Target, 2-dehydropantoate 2-reductase from a Synergistaceae bacterium (possibly a single domain): MEDFFLRTGIEYDIPEDMITSLWKKFMMNTGLNQTSAILGFTYGMMQRSPSARALMRSAMEEAAAAAGAEGISLGTREIDDCFRIMDMLGAEGKTSMLQDIEARRLTEVEAFAGTVVDIADRHGLAVPVNRTYLRQIRAMEESF

Starting design, a 70-residue minibinder: SRRRRRMSSEEFMAMLKMAKILNKLAKEVKKEMKDVEDDDDDEEEREILEEIYNFLIKILKALIKELFKL

Here is the predicted structure of the unmutated complex.
Amino acid sequence: MEDFFLRTGIEYDIPEDMITSLWKKFMMNTGLNQTSAILGFTYGMMQRSPSARALMRSAMEEAAAAAGAEGISLGTREIDDCFRIMDMLGAEGKTSMLQDIEARRLTEVEAFAGTVVDIADRHGLAVPVNRTYLRQIRAMEESF
Amino acid sequence: SRRRRRMSSEEFMAMLKMAKILNKLAKEVKKEMKDVEDDDDDEEEREILEEIYNFLIKILKALIKELFKL
Repeated sequence: MEDFFLRTGIEYDIPEDMITSLWKKFMMNTGLNQTSAILGFTYGMMQRSPSARALMRSAMEEAAAAAGAEGISLGTREIDDCFRIMDMLGAEGKTSMLQDIEARRLTEVEAFAGTVVDIADRHGLAVPVNRTYLRQIRAMEESF
Repeated sequence: SRRRRRMSSEEFMAMLKMAKILNKLAKEVKKEMKDVEDDDDDEEEREILEEIYNFLIKILKALIKELFKL
């Protein structure tokens, strides 16, 4: 029976892997998109700046803690994967959030830093990096 | 109909909750598929369960894609 189900074309994309992948992508967007938008950095500038990478890591660590509060384990491996992905991106590219800032459009900050802050507030977690990002990007948006 | 650029934290959390529900349903359907007897009498039930499982996974993948068009 179990072999038959495996042969019927049901993918081995275990649903748990899909949910973890969703949170990993959330974490990457929280770190990369927001940091690049605040700094005005291309992918290449993010790749070359130890300080920008440190900011990205700090923001992602908070997103990982928020995921943990929601029952999803994201650790150093997942964070390192996000850096590996960023390091393969074309140096002249820009995140969608930086493009929104440059176009003076409202960003998705509420979906990213806003969500991290909301989860943290419900669970008593400290997320100072994302709270600062939320305020900074909101302030930019208010000037548009 | 959802625009990523205008997604609130509440809307994002609602979509994450929906993804969790879909995931739970997919797991329950997969469990039912394993519990069905391995004989020809159950072939139609197994095929229906398989179709439901594949549909749930398709919806889940589409939801994830929409969340991460950002």

The site is mostly helical. Its nonpolar surface includes target residues P15, M18, I19, L22, W23, F26, A111, F112 and I119, bordered by charged ones such as E16, K25, E108 and D118. The binder meets it with two helices and both terminal loops. Structures and binding outcomes alike are computed, with nothing measured. Each round mutates the best design so far and is compared with it, and only improvements are carried forward.

Round 1 tests R3H+V36F, and predicted affinity is essentially unchanged. Both positions lie in binder loops, and neither makes a lasting contact with the target before or after mutation.

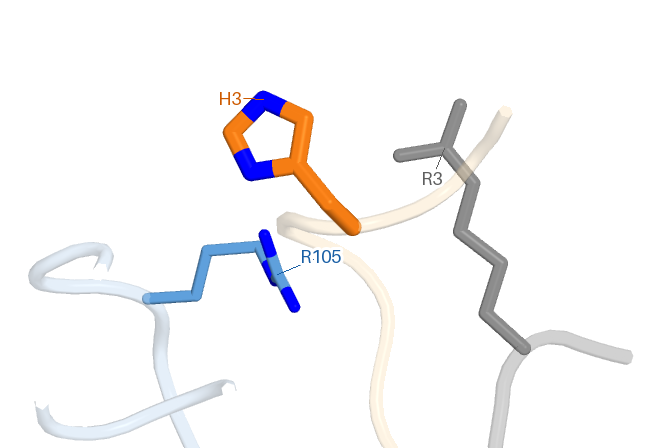
R3H near target R105, with the old binder overlaid on the new pose; in close-ups the old side chain is gray, the new one orange and target residues blue. These views use one predicted model apiece and draw its polar contacts as dashes; only those that persist from model to model count as bonds in the text.

Round 2 makes N23A, which is expected to give a much stronger binder and is kept. This first-helix position rests against target P15 and I19 with either side chain. Alanine probably suits that nonpolar patch because it avoids burying a polar amide, and it also favors helix formation. Binder Y53 gains a hydrogen bond to the backbone of target D13, suggesting that the binder settles more snugly.

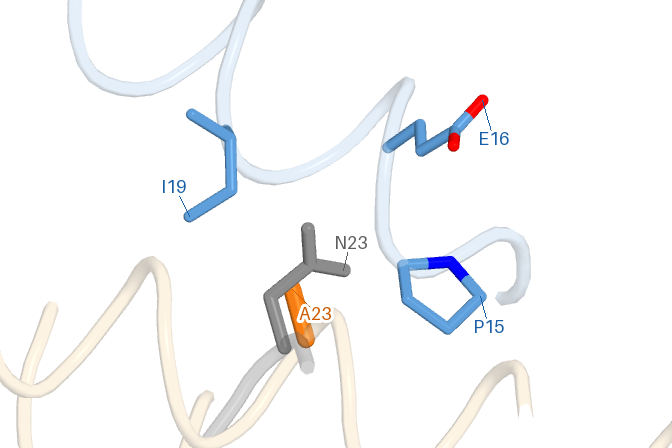
N23A with target P15, E16 and I19.

In round 3, K27A+L67E lowers predicted affinity. In the first helix, K27 forms a salt bridge with target E16, whereas alanine only grazes P15. In the second, L67 lies against target L22, whereas glutamate leaves it and just brushes F112. The pose also shifts. Placing a charge beside nonpolar residues is a plausible cost, but the two mutations are not separated here.

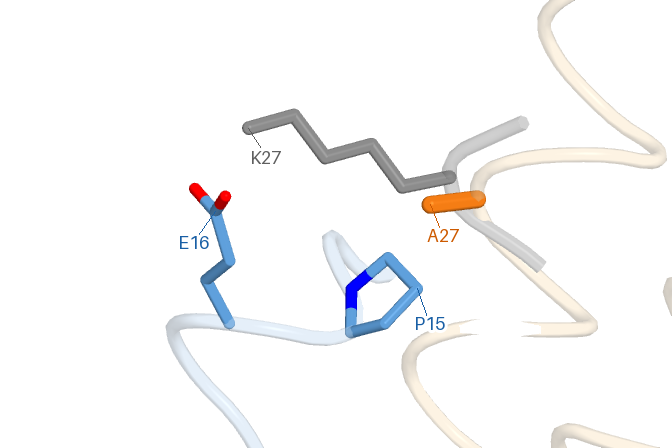
K27A with target P15 and E16.

Round 4 introduces F12M+K17R in the first helix. Predicted affinity is higher, and both are retained. M12 keeps the phenylalanine's contacts with target F26, A111 and T115 and adds F112, perhaps because a flexible chain follows this surface better than a rigid ring. K17 has no steady partner, but R17 forms a salt bridge with target E70, despite lying near the like charge of R122. Either mutation could supply the gain.

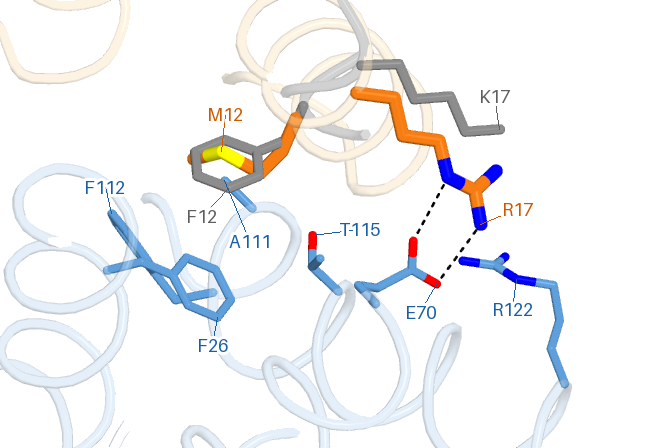
F12M and K17R with target F26, E70, A111, F112, T115 and R122.

With R6K in round 5, predicted affinity stays about level. In the binder's N-terminal loop, arginine forms salt bridges with target E110 and E141 and a hydrogen bond to the T107 backbone. Lysine pairs instead with D100 and E108 while lying along L106 to E108. This acidic region appears to accommodate either positive side chain.

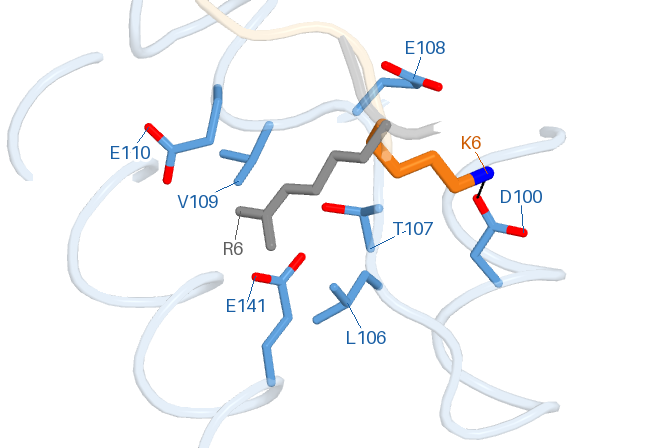
R6K with target D100, L106, T107, E108, V109, E110 and E141.

Round 6, F68H, yields no appreciable change in predicted affinity. Near the end of the second helix, phenylalanine touches target L22 and K25, and histidine retains only K25. Neighboring binder L67 picks up K25 and F112, which may compensate. A large hydrophobic ring seems unnecessary here.

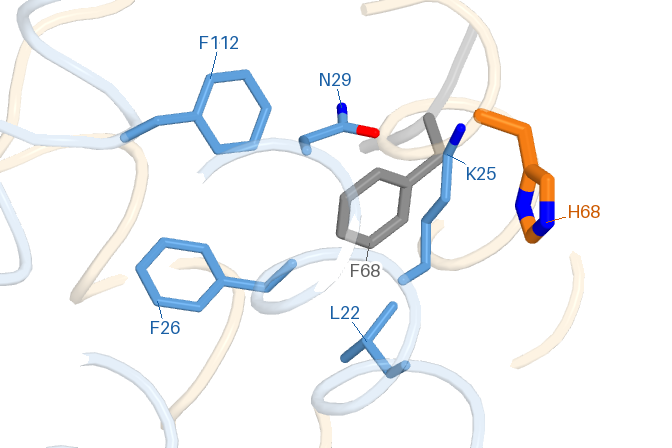
F68H with target L22, K25, F26, N29 and F112.

Round 7 combines R3K+R4A+I57M+I64E and is expected to bind about as well as the best design so far. Loop residues K3 and A4 have no stable partners. In the second helix, M57 reaches target I14, P15 and M18. E64 gives up the isoleucine's contact with M18, stays against L22, and gains a hydrogen bond to S21 and a salt bridge with K25. However, the pose shifts and binder L16 and L67 both lose target L22, so gains and losses may cancel.

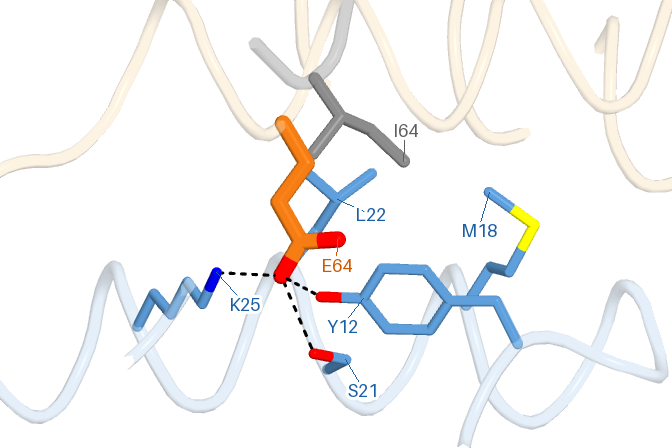
I64E with target Y12, M18, S21, L22 and K25.

In round 8, M13L+K20V+L67V+F68E is expected to make a stronger binder, and the set is carried forward. In the first helix, L13 keeps target I119 and trades the methionine's contacts with E70 and T115 for R122. V20 replaces a hydrogen bond to the target E70 backbone with a nonpolar contact to I72. In the second helix, V67 still meets target L22, while E68 touches only K25, whose charge it complements, although no salt bridge is seen. Binder L16 also gains target F26. A better nonpolar fit along the first helix is one possible explanation, but no mutation is isolated.

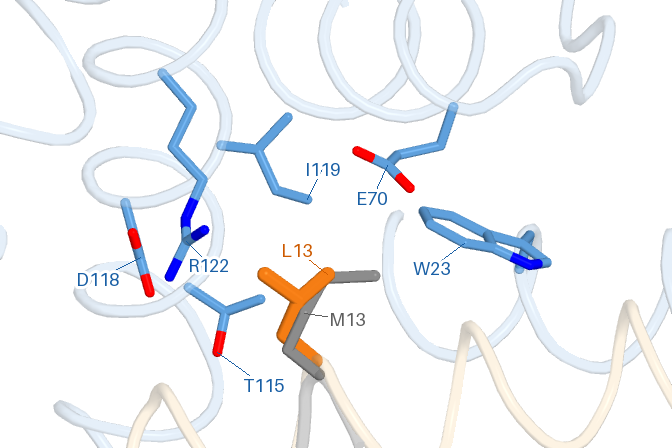
M13L with target W23, E70, T115, D118, I119 and R122.

Round 9 applies R4Y+R6K+L16M+L70Q, raising predicted affinity, and all are adopted. Where R4 has no regular partner, Y4 lies against target E108 and hydrogen bonds to it. K6 again pairs with D100 and E108. In the first helix, M16 keeps target W23 and F26 but not L22. At the C-terminus, Q70 keeps F112 and gains A111, giving up E108 and a backbone hydrogen bond to S96. Since R6K alone is neutral in round 5, the gain more likely comes from the other mutations or their combination.

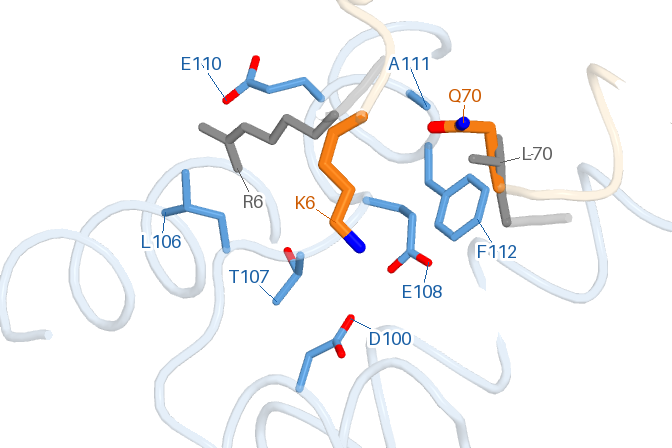
R6K and L70Q with target D100, L106, T107, E108, E110, A111 and F112.

Round 10 tests L25Q, and the result is expected to be a weaker binder. Neither side chain at this first-helix position engages the target, so direct contacts do not explain the drop. Binder K61 loses its packing against target D13, and Q70 loses A111. The leucine may help hold the binder's own helices together.

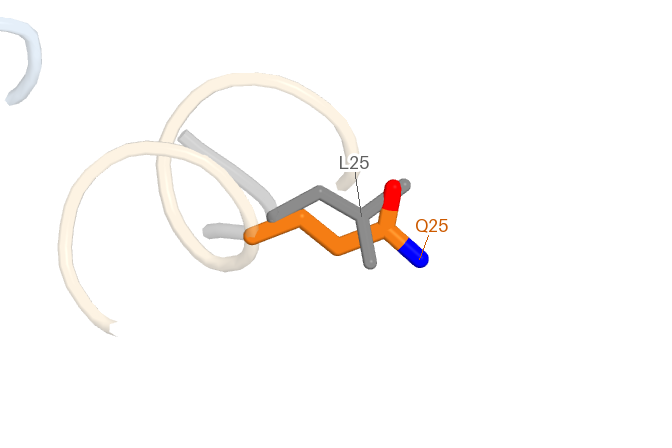
L25Q, with no target residue close enough to be drawn.

For M18L+K30M in round 11, predicted affinity is about the same. Binder position 18 has no steady target contact in either form. Further along the first helix, K30 only skims target I10, while M30 meets F5 and Y12, and binder M33 also reaches F5. Binder K61 shifts its packing from target D13 to M18, and Q70 loses A111. The added peripheral contacts bring no net benefit.

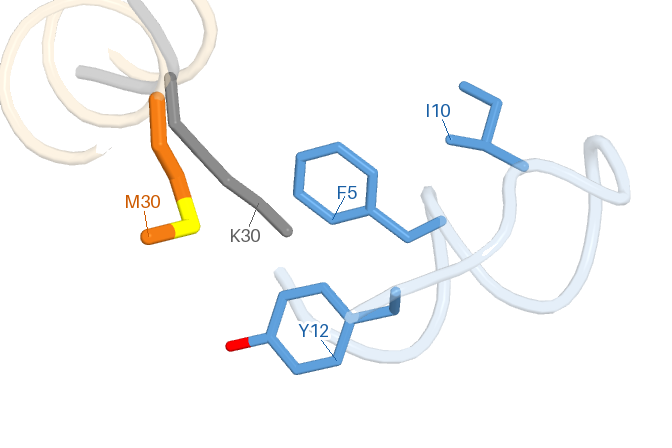
K30M with target F5, I10 and Y12.

Round 12 makes K6M+L13D+Y53H+K61R, and predicted affinity is much lower. M6 stays along target L106 to E108 but cannot form the lysine's salt bridges. D13 of the binder pairs with target R122 but abandons the nonpolar contact with I119. In the second helix, H53 loses both the tyrosine's contact with target I10 and its hydrogen bond to the D13 backbone, while R61 preserves the salt bridge with target D13. The bridge from binder R17 to target E70 also disappears. Any of these losses could contribute, and the new charge pair does not make up for them.

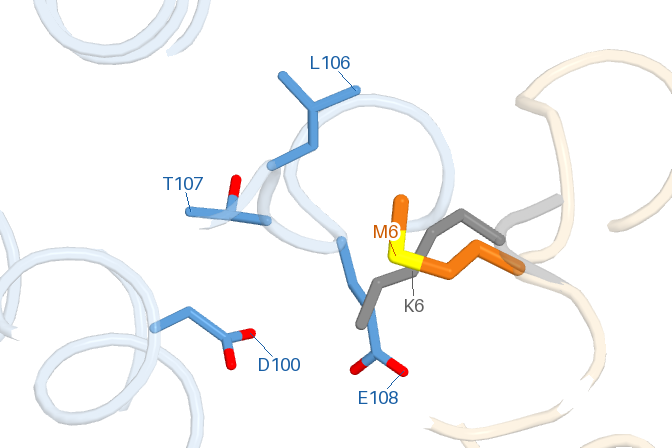
K6M with target D100, L106, T107 and E108.

In round 13, S9K+M16I+A19L+E50L is expected to be a far weaker binder. The complex cannot be modelled reliably, so only the old contacts are informative. In the first helix, S9 sits against target G114, M16 against W23 and F26, and A19 just within reach of I19 and L22. In the second, E50 touches target I10. Larger side chains at 9 and 19, or branching at 16, may crowd the interface.

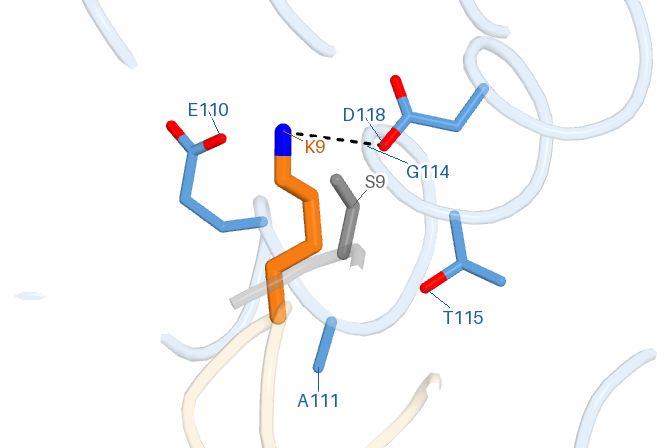
S9K with target E110, A111, G114, T115 and D118.

Round 14, K27M, leaves predicted affinity roughly where it is. Methionine exchanges the salt bridge with target E16 for a contact with P15. The bridge therefore seems replaceable, which points toward L67E as the cost in round 3, although alanine may also be too short at position 27.

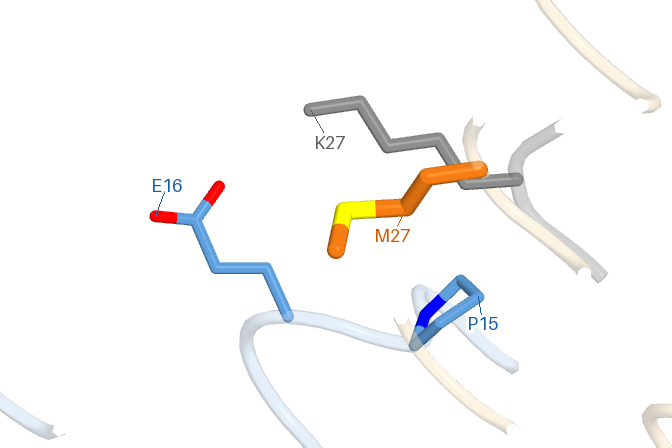
K27M with target P15 and E16.

With S1D+E10Y+L13W+E68W in round 15, predicted affinity falls. D1 and Y10 lose faint contacts with target R105 and D118, respectively. W13 meets the same I119 and R122 as leucine does. W68 spreads across target L22, K25, F26 and F112, but binder V67 loses L22, and K6 loses its salt bridge with E108. The bulky rings may displace useful neighbors, though the contacts identify no single cause.

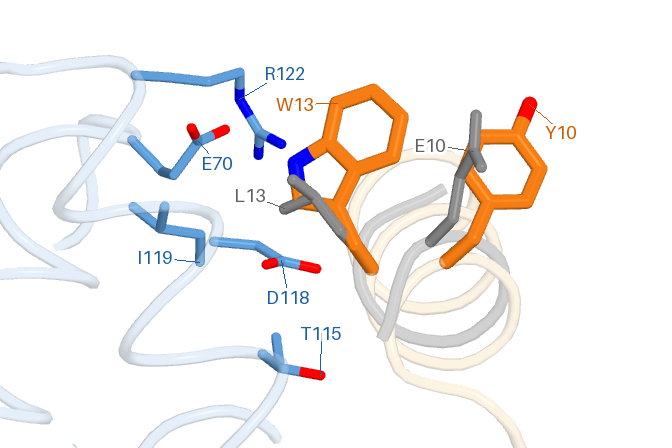
L13W and E10Y with target E70, T115, D118, I119 and R122.

Round 16 reverses a second-helix charge with E50K, and predicted affinity is little changed. Glutamate touches target I10, whereas lysine finds no steady partner. Neither that contact nor the sign of the charge appears important.

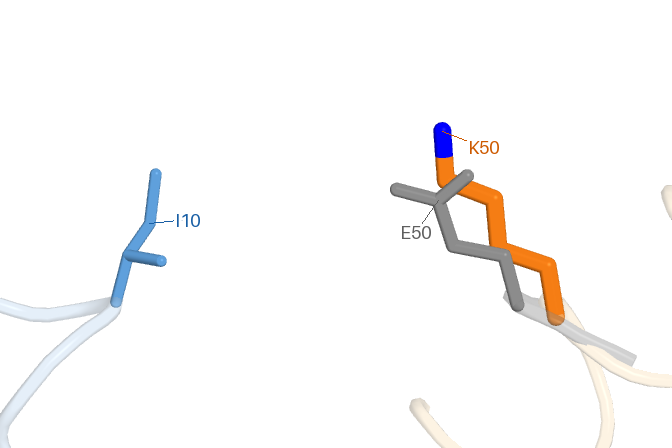
E50K with target I10.

Round 17 tests K6Y+A19L+V20P+L60F. Predicted affinity is far lower, and no dependable binding arrangement emerges. Tyrosine removes the charge that pairs with target D100 and E108. Proline, replacing a valine that now rests on target I19, probably distorts the first helix. Phenylalanine adds bulk where second-helix L60 meets target M18. A19L is shared with round 13, which makes crowding there a suspect, but it is never tested alone.

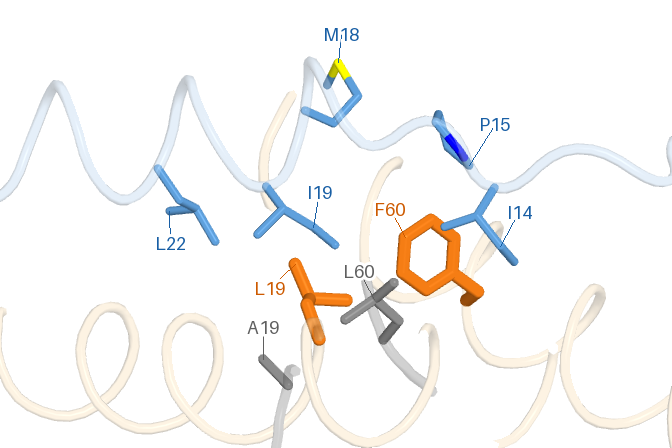
L60F and A19L with target I14, P15, M18, I19 and L22.

In round 18, S9E is expected to give a much weaker binder. Serine sits against target G114 at the start of the first helix. Glutamate keeps that contact and adds T115, including a backbone hydrogen bond, but brings its charge close to target E110. Binder L13 loses R122, and Q70 loses A111. Repulsion probably contributes, and since S9K belongs to the unfavorable set in round 13, size may matter too.

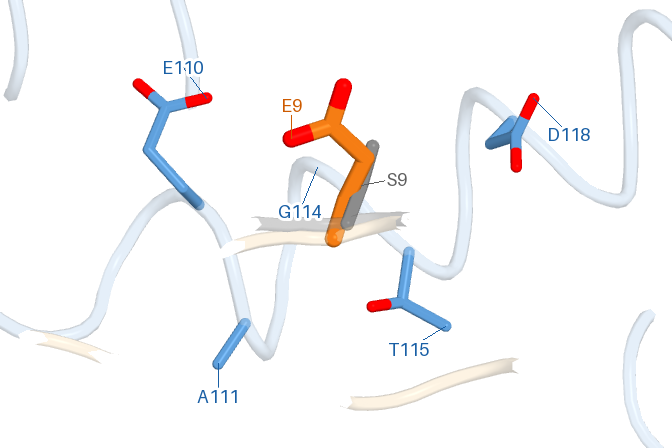
S9E with target E110, A111, G114, T115 and D118.

The best design overall comes from round 9 and carries R4Y+R6K+F12M+M13L+L16M+K17R+K20V+N23A+L67V+F68E+L70Q. Its interface is modelled with confidence, and its predicted affinity is much higher than that of the starting design.

Final design: SRRYRKMSSEEMLAMMRMAVILAKLAKEVKKEMKDVEDDDDDEEEREILEEIYNFLIKILKALIKEVEKQ

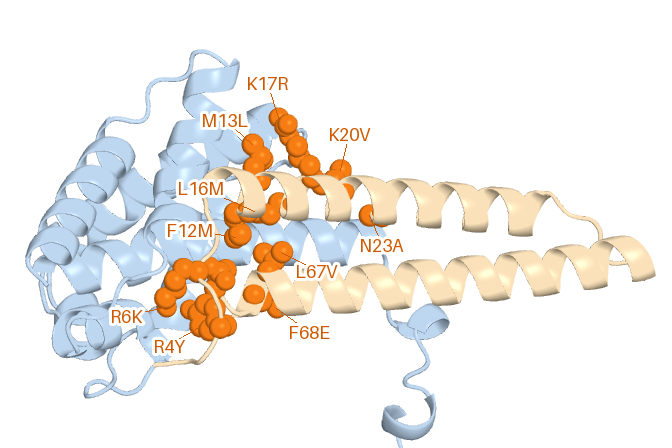
The final complex, with the target pale blue, the binder pale orange and side chains that differ from the start as orange spheres.

For this target, the predictions favor a first helix with medium-sized nonpolar side chains: M12 and M16 against target W23, F26 and A111, L13 against I119, and V20 against I19. Small residues are favored where that helix comes close, with the clearest evidence for alanine at 23, facing target P15 and I19, and serine at 9, facing G114. Alanine at 19 is probably also worth keeping. The second helix covers target M18 and L22 with L60, I64 and V67, while Y53 hydrogen bonds to the target D13 backbone.

At the edges, the favored design pairs positive residues at 6, 17 and 61 with target D100 and E108, E70 and D13, respectively, and offers Y4 to E108, though their individual contributions are uncertain. Binder positions 27, 50 and 68 tolerate the single substitutions tried. The predictions argue against glutamate at 9 and against glutamine at 25, even though the latter lies outside the interface. On evidence from combined mutations only, they also disfavor acidic residues at 13 and 67, added bulk at 13, 19 and 60, and proline within the first helix.